Target, the Flavobacterium nucleoid-associated protein DVK85_11550: MFGDMMGMMGKIKETQQKIEETKKRLDTVLVDEQSNDGLLKVTLTANRQVKTIAIDDSLLEDKEQLEDYLVIVMNKAIEKATAVNEAELSAVTKESMPNIPGMDMFS

Starting binder, a 117-residue nanobody: QVQLQESGGGLVQAGGSLRLSCKASGILSSFNQLTWYRQAPGKERELVALIQNDGWTYTVDSVKGRFTISRDNVQNTVYLEMNNLKPEDTAVYYCNAYNSRIGENYWGQGTQVTVSS

Predicted structure:
């Protein structure tokens, strides 16, 4: 094993460190989502942690309606936070690793 | 196979504007997410902006308010409008298209943007 193998292993370790640094930074990256009418608003981190939930008083009149709003908005928020999370991680992981069968095991 | 080709890069003075284009060989609306990345010399590649098929966009804080991602599904083109450019925006800019149904990413070859002070 010569310099190509040692260079590759150094790149892998550096990439793993950048992945961990990125995951920590994503705790400060915020993603907002709301219902179509704006009556329910949520903010998540890009690590899918809920920061705030803002509920308009008009939604407090019907518990089942509020519950339906929450399911829809939270699932949308999680999807968007996940998209940001994956895009940020892809920035540090995929430049020199083409789509080779088996390489996706890092995901 | 989808191929992506970036264009519109070049040399510009600080404070200037550029519009990057990324032409796709396939139907752009079939991708869930379209993304611009950049990589400066000696630095890690970083996310710049993304747009989803429902029109939702996300732009990183360092370029928020200055850069805007958009798409034209008729022309199969993704754009990055870059305003008030700064020397720290100097990088190779890459277009990416993602199809979540098959889990595949497609990358362009990049276009150089150089911002002189």
């Amino acid at each position: 094993m010569f310099g190509d193998m040692m260079g590759m292993m150094g790149k892998i370790k550096e990439t793993q460190q950048k992945i961990e640094e990125t995951k920590k930074r994503l705790d400060t990256v915020l993603v907002d989502e709301q219902s179509n009418d704006g009556l329910l608003k949520v903010t998540l981190t890009a690590n899918r942690q809920v920061k705030t939930i803002a509920i308009d008083d008009s939604l407090l009149e019907d518990k089942e309606q509020l519950e339906d709003y929450l399911v829809i908005v939270m699932n949308k928020a999680i999807e968007k936070a996940t998209a940001v999370n994956e895009a940020e991680l892809s920035a540090v992981t995929k430049e020199s690793m083409p789509n080779i069968p088996g390489m996706d095991m890092f995901s | 196979q989808v191929q992506l080709q970036e264009s519109g890069g070049g040399l510009v003075q600080a404070g200037g504007s550029l519009r990057l284009s990324c032409k796709a060989s396939g139907i752009l609306s079939s991708f869930n997410q379209l993304t611009w990345y950049r990589q400066a010399p000696g630095k890690e590649r970083e996310l710049v902006a993304l747009i989803q098929n429902d029109g939702w966009t996300y732009t990183v804080d360092s370029v928020k308010g200055r850069f805007t991602i958009s798409r034209d599904n008729v022309q199969n083109t993704v754009y990055l409008e870059m305003n008030n450019l700064k020397p720290e925006d100097t990088a190779v800019y890459y277009c990416n298209a993602y199809n979540s149904r098959i889990g595949e990413n497609y990358w362009g070859q990049g276009t150089q943007v150089t911002v002189s002070s």

The site is mainly a target helix spanning Lys80 to Glu95, where small nonpolar residues (Ala83, Val84, Ala87, Ala91) lie among charged ones. From the binder's CDR2, Trp56 rests against target Val31, Lys80 and Val84, and Tyr58 against Val29 and Val84. Framework residues Tyr37, Gln39, Arg45 and Leu47 follow the target helix from Ala87 to Glu95, while framework Glu44 meets target Lys18.

Numbering is sequential along each chain and follows no antibody scheme. All structures and binding outcomes here are computed rather than measured.

## Step 1

Applied to the starting binder, L50V/W56Y/N105G is predicted to be highly detrimental to binding. No reliable binding pose emerges. Tyrosine offers less surface than Trp56 to target Val31, Lys80 and Val84, and valine shortens a side chain that only grazed the helix. Reduced CDR2 packing is a plausible cause.

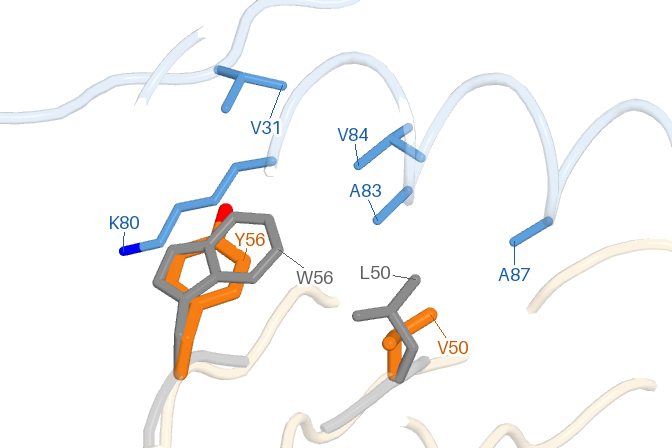
W56Y and L50V overlaid on the earlier pose near target Val31, Lys80 and Val84, with old side chains gray, new ones orange and target residues blue. These views use one predicted model apiece and draw its polar contacts as dashes; the discussion ignores those that don't recur across predictions.

## Step 2

S29Y/G55D/N105S is expected to leave the strength of the complex about unchanged, and is not kept. None of these positions contacts the target steadily, before or after. Elsewhere, the binder gains packing against target Glu79 and Ala83, but its Arg45 loses a hydrogen bond to the Ala91 backbone.

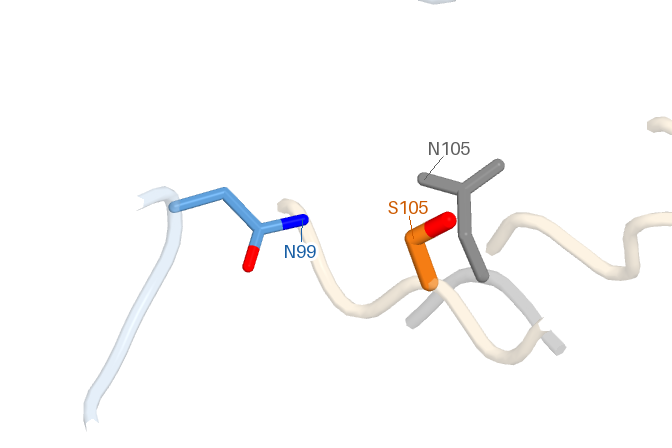
N105S beside target Asn99.

## Step 3

Predicted affinity following Q33N/Q52K/W56P/N105K is much lower. The variant cannot be placed with confidence. Proline removes the broad ring of Trp56 and constrains the CDR2 backbone, while Lys52 may be repelled by target Lys80, which Gln52 lightly touched.

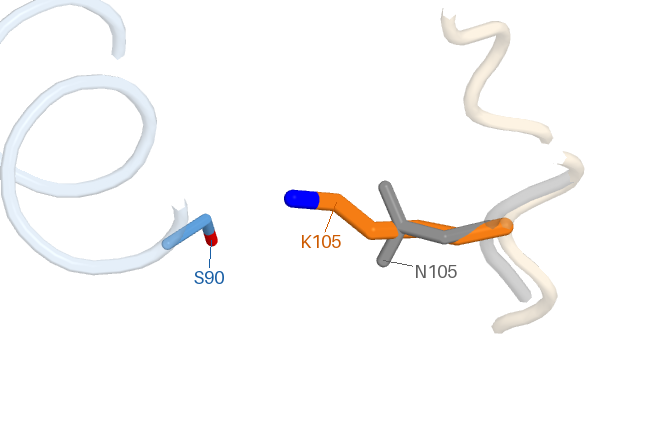
N105K overlaid on the earlier pose near target Ser90.

## Step 4

With Q33F/L50W/Q52W/D54W, the modelled complex seems far more loosely bound. Binder Gln33, Leu50 and Gln52 originally skim the helix around target Ala83. Large rings may not fit there, although the variant gives no dependable pose to confirm crowding.

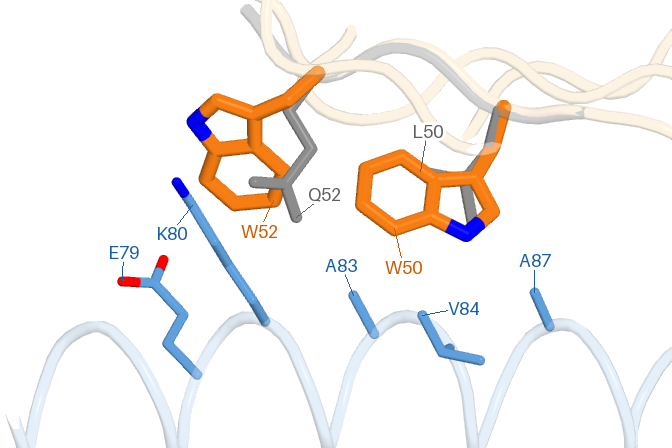
L50W and Q52W overlaid on the earlier pose near target Lys80, Ala83, Val84 and Ala87.

## Step 5

The binder bearing Q52R/D54E/W56M/Y58F is predicted to stick much less well than the starting design. Its placement is uncertain. Both aromatic residues over target Val84 change, with flexible methionine replacing the flat tryptophan, and Arg52 brings positive charge near target Lys80. These effects cannot be separated.

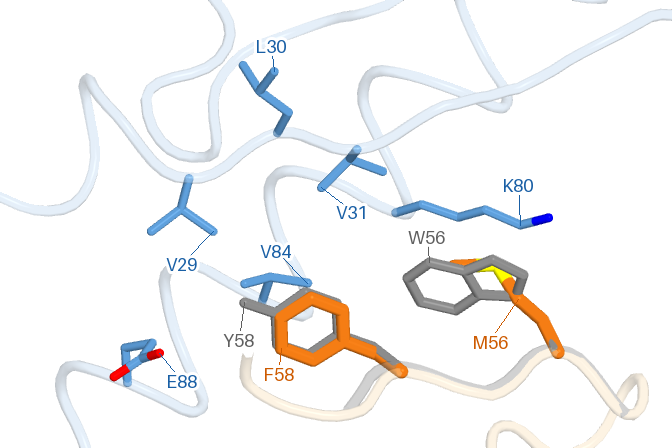
Y58F and W56M overlaid on the earlier pose near target Val29, Val31, Lys80 and Val84.

## Step 6

Once Q33R/S100K/I102L is made, the binder is expected to grip the target more tightly, and this becomes the best design so far. In CDR1, Gln33 only brushed target Ala83 and Ala87, whereas the longer, positively charged Arg33 forms a salt bridge with target Glu86.

The pose shifts: binder Leu50 settles against Val84 and Gln52 against Ala83, while Arg45 gives up its hydrogen bond to the target's Ala91 backbone. Neither CDR3 mutation makes a steady contact, so the salt bridge is the likeliest explanation, though it is not tested alone.

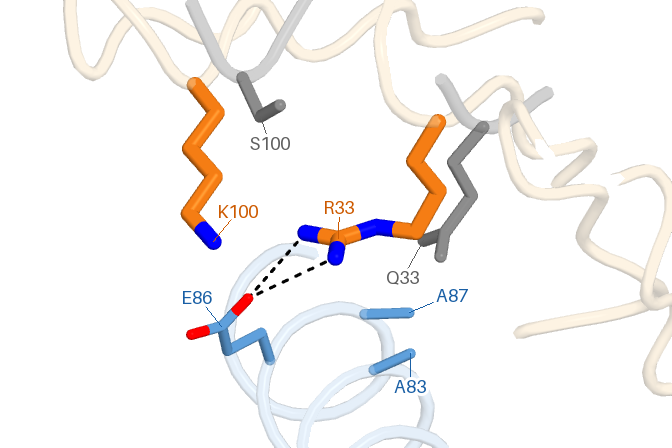
Q33R and S100K with target Ala83, Glu86 and Ala87.

## Step 7

Applied to this new design, R33A/Y98A/N105H is predicted to be detrimental to binding. Alanine cannot keep the salt bridge from position 33 to target Glu86, and Tyr98's light contact with that residue also disappears. His105 grazes target Ser90 as asparagine did. In the shifted pose, binder Lys100 pairs with Glu86 instead, apparently without making up the loss.

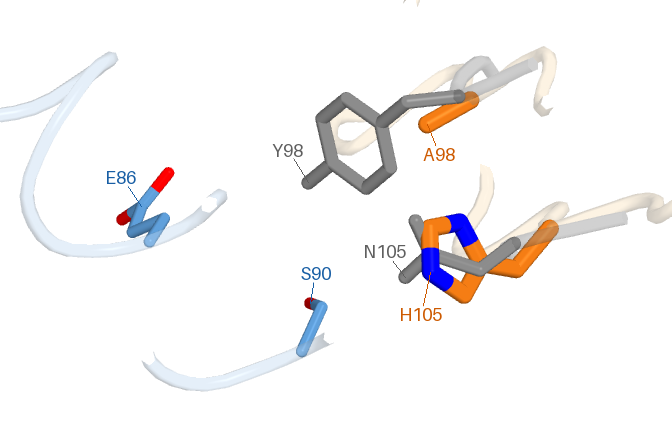
N105H and Y98A with target Glu86 and Ser90.

## Step 8

R33F/L50N/W56K is expected to weaken the complex severely. No credible pose remains. The mutations remove the charged partner of target Glu86 and put polar side chains at two positions that covered Val84, probably undermining charge pairing and hydrophobic packing together.

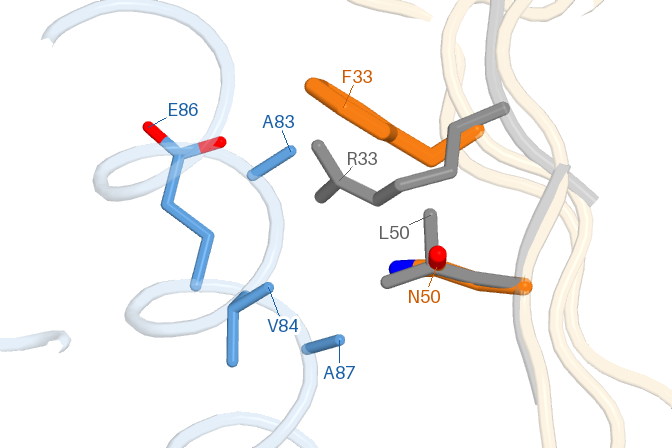
R33F and L50N overlaid on the earlier pose near target Ala83, Val84, Glu86 and Ala87.

## Step 9

Computed affinity following R33L/Y58I/N105L is far lower. The binding geometry is unresolved, but leucine cannot form a salt bridge with target Glu86, and branched isoleucine may cover target Val84 less well than the flat ring of Tyr58.

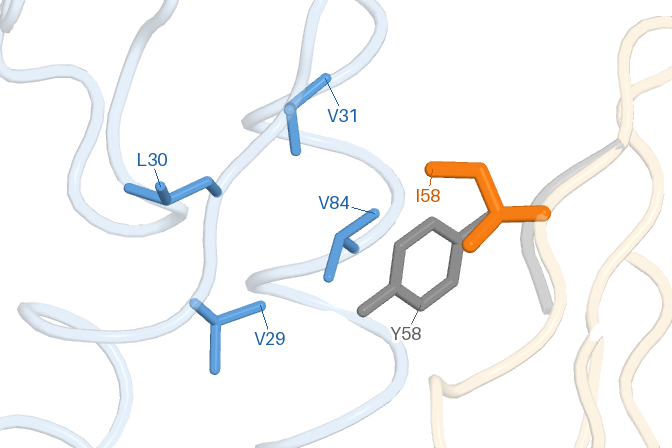
Y58I overlaid on the earlier pose near target Val29, Val31 and Val84.

## Step 10

With R33D/T35Y/N105L, the modelled complex seems much looser. Tyr35 packs against target Ala87, which threonine hardly reached, but neither Asp33 nor Leu105 holds a steady contact, and binder Gln52 loses its packing on Ala83. Reversing the charge at position 33 removes the salt bridge and may repel target Glu86.

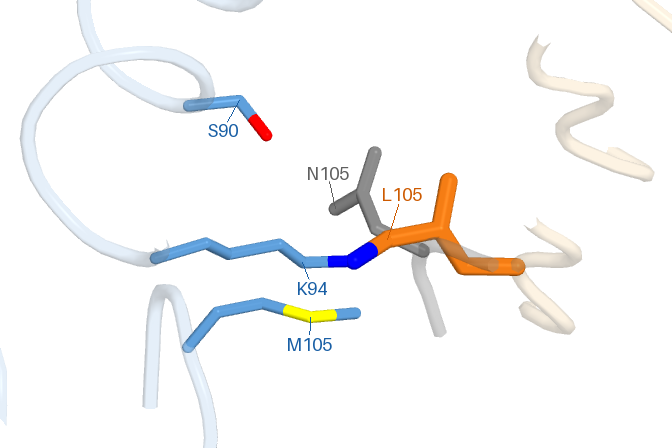
N105L with target Ser90, Lys94 and Met105.

## Step 11

The binder bearing R33K/W56A/Y58R is predicted to stick far worse than the best design so far. It finds no convincing pose. Lysine preserves the positive charge at position 33, so suspicion falls mainly on the loss of both CDR2 rings from the target's valine patch.

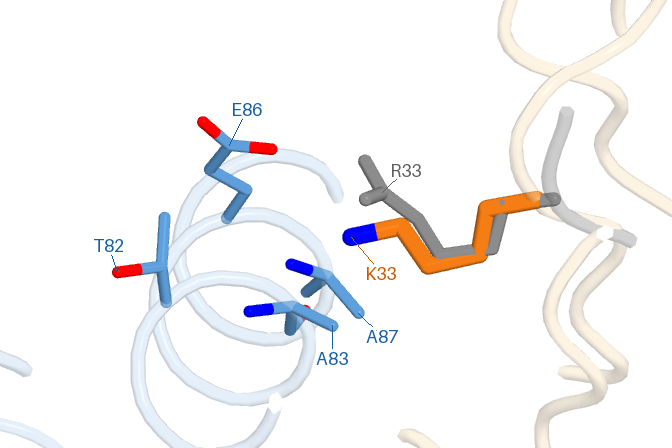
R33K overlaid on the earlier pose near target Ala83, Glu86 and Ala87.

## Step 12

Once Y58F/Y98L/N99D/N105S is made, the binder is predicted to grip more tightly than the best design so far, and all four mutations are carried forward. Phe58 lies against target Val84 as tyrosine did, suggesting that this nonpolar contact does not need the hydroxyl.

In CDR3, Leu98 drops a faint contact with target Glu86, position 99 still has no steady partner, and position 105 now brushes target Lys94 instead of Ser90. The pose shifts, adding a backbone hydrogen bond between binder Arg45 and target Glu95 while loosening Gln52 from Ala83. No single mutation can be credited.

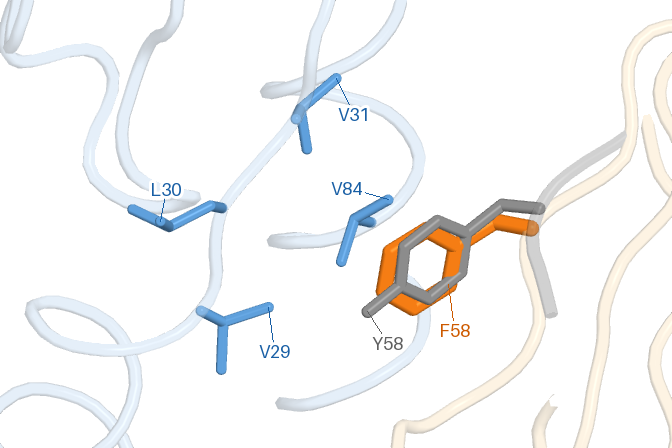
Y58F with target Val29, Leu30, Val31 and Val84.

## Step 13

Applied to this binder, F58L/R101S/E104K is predicted to be strongly detrimental. The variant has no trustworthy pose. Of the replaced residues, only Phe58 contacts the target steadily, so losing its ring from Val84 is a likely factor, though the CDR3 charge changes could act indirectly.

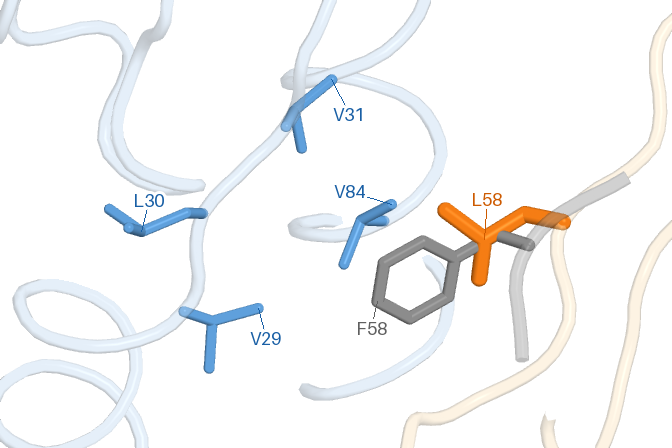
F58L with target Val29, Leu30, Val31 and Val84.

## Step 14

F58M/K100I/G103H is expected to weaken the complex greatly. The ring over target Val84 is again removed, and histidine adds bulk where binder Gly103 lightly touched target Asp104 and Ser107. Either could matter, but the pose is too uncertain to tell.

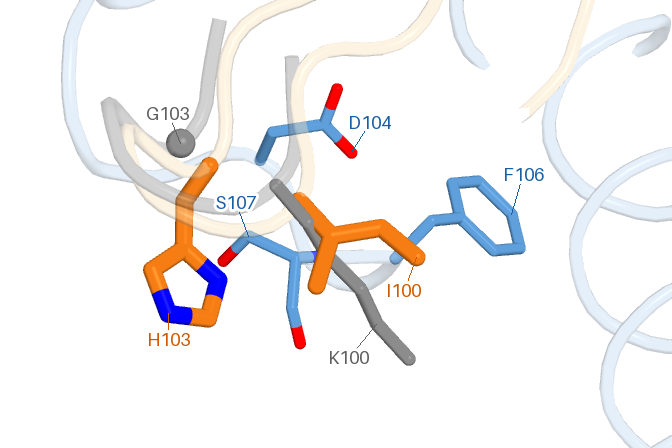
K100I and G103H overlaid on the earlier pose near target Asp104, Phe106 and Ser107.

## Step 15

Predicted affinity following L50Q/L98N/G103N/S105R is much lower. No reliable pose is found, even with Arg33, Trp56 and Phe58 intact. Gln50 puts a polar group beside nonpolar target Ala83, Val84 and Ala87, and replacing Gly103 may restrict the shape of CDR3.

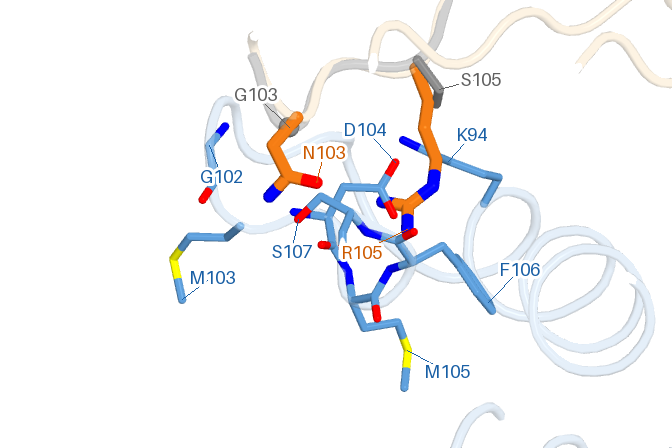
S105R and G103N overlaid on the earlier pose near target Lys94, Asp104 and Ser107.

## Step 16

With F58S/L98F/G103V, the computed complex seems far less tightly bound. The binder's position is poorly defined. Small, polar serine is unlikely to replace Phe58 against target Val84, and valine at binder position 103 may strain the loop or crowd the target's C-terminal tail.

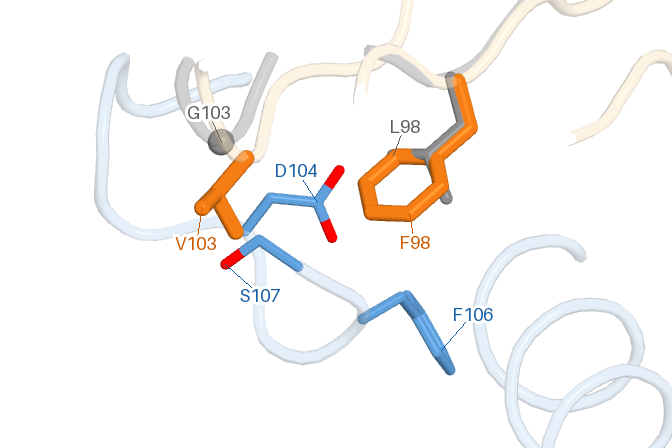
G103V and L98F overlaid on the earlier pose near target Asp104, Phe106 and Ser107.

## Step 17

The binder bearing S30R/N32D/Q52L/F58L is predicted to stick much worse than the best design so far. Leu58 still meets target Val84, Leu52 packs more closely on Ala83, and binder Arg33 moves its packing from Ala83 to Ala87, which Leu47 no longer covers. The new CDR1 residues make no steady contact. These modest changes do not explain so large a decline.

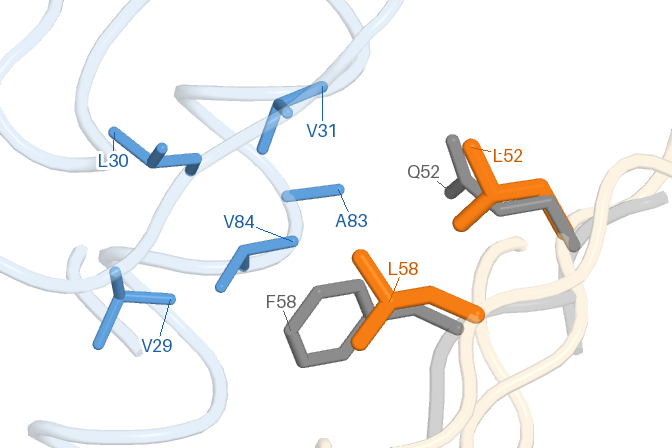
F58L and Q52L with target Val29, Val31, Ala83 and Val84.

## Final design and target preferences

The best design overall comes from step 12: QVQLQESGGGLVQAGGSLRLSCKASGILSSFNRLTWYRQAPGKERELVALIQNDGWTFTVDSVKGRFTISRDNVQNTVYLEMNNLKPEDTAVYYCNALDKRLGESYWGQGTQVTVSS

It carries Q33R/Y58F/Y98L/N99D/S100K/I102L/N105S and is predicted to bind far better than the starting nanobody, with moderate confidence in the modelled interface.

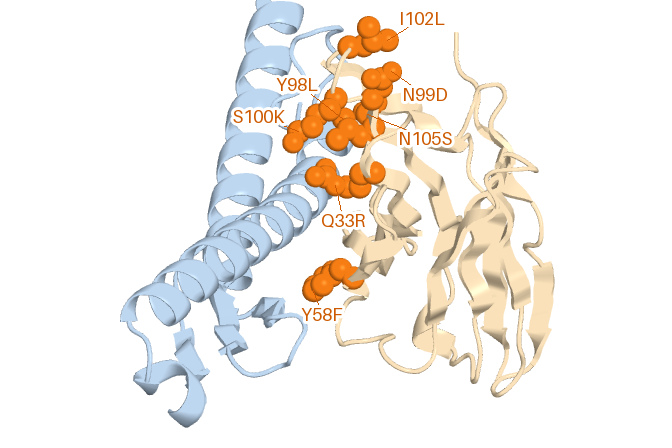
The final complex, with the target pale blue, the binder pale orange and side chains that differ from the start as orange spheres.

The predictions favor arginine at binder position 33, long enough to lie against target Ala83 and pair with Glu86. They also favor two CDR2 rings: Trp56 across target Val31, Lys80 and Val84, and phenylalanine or tyrosine at position 58 on Val84.

The framework, never mutated here, supplies the rest of the interface. Tyr37 and Leu47 cover the target helix around Ala87, Gln39 and Arg45 hydrogen-bond to target Glu95, and Glu44 and Trp107 rest against target Lys18 and Lys94, respectively.

Because mutations always come in groups, individual preferences remain inferences. With that limit, the predictions favor keeping Leu50 and Gly103 in the binder, and avoiding neutral or acidic residues at position 33, replacements for Trp56, nonaromatic residues at position 58, and several bulky rings crowded around target Ala83.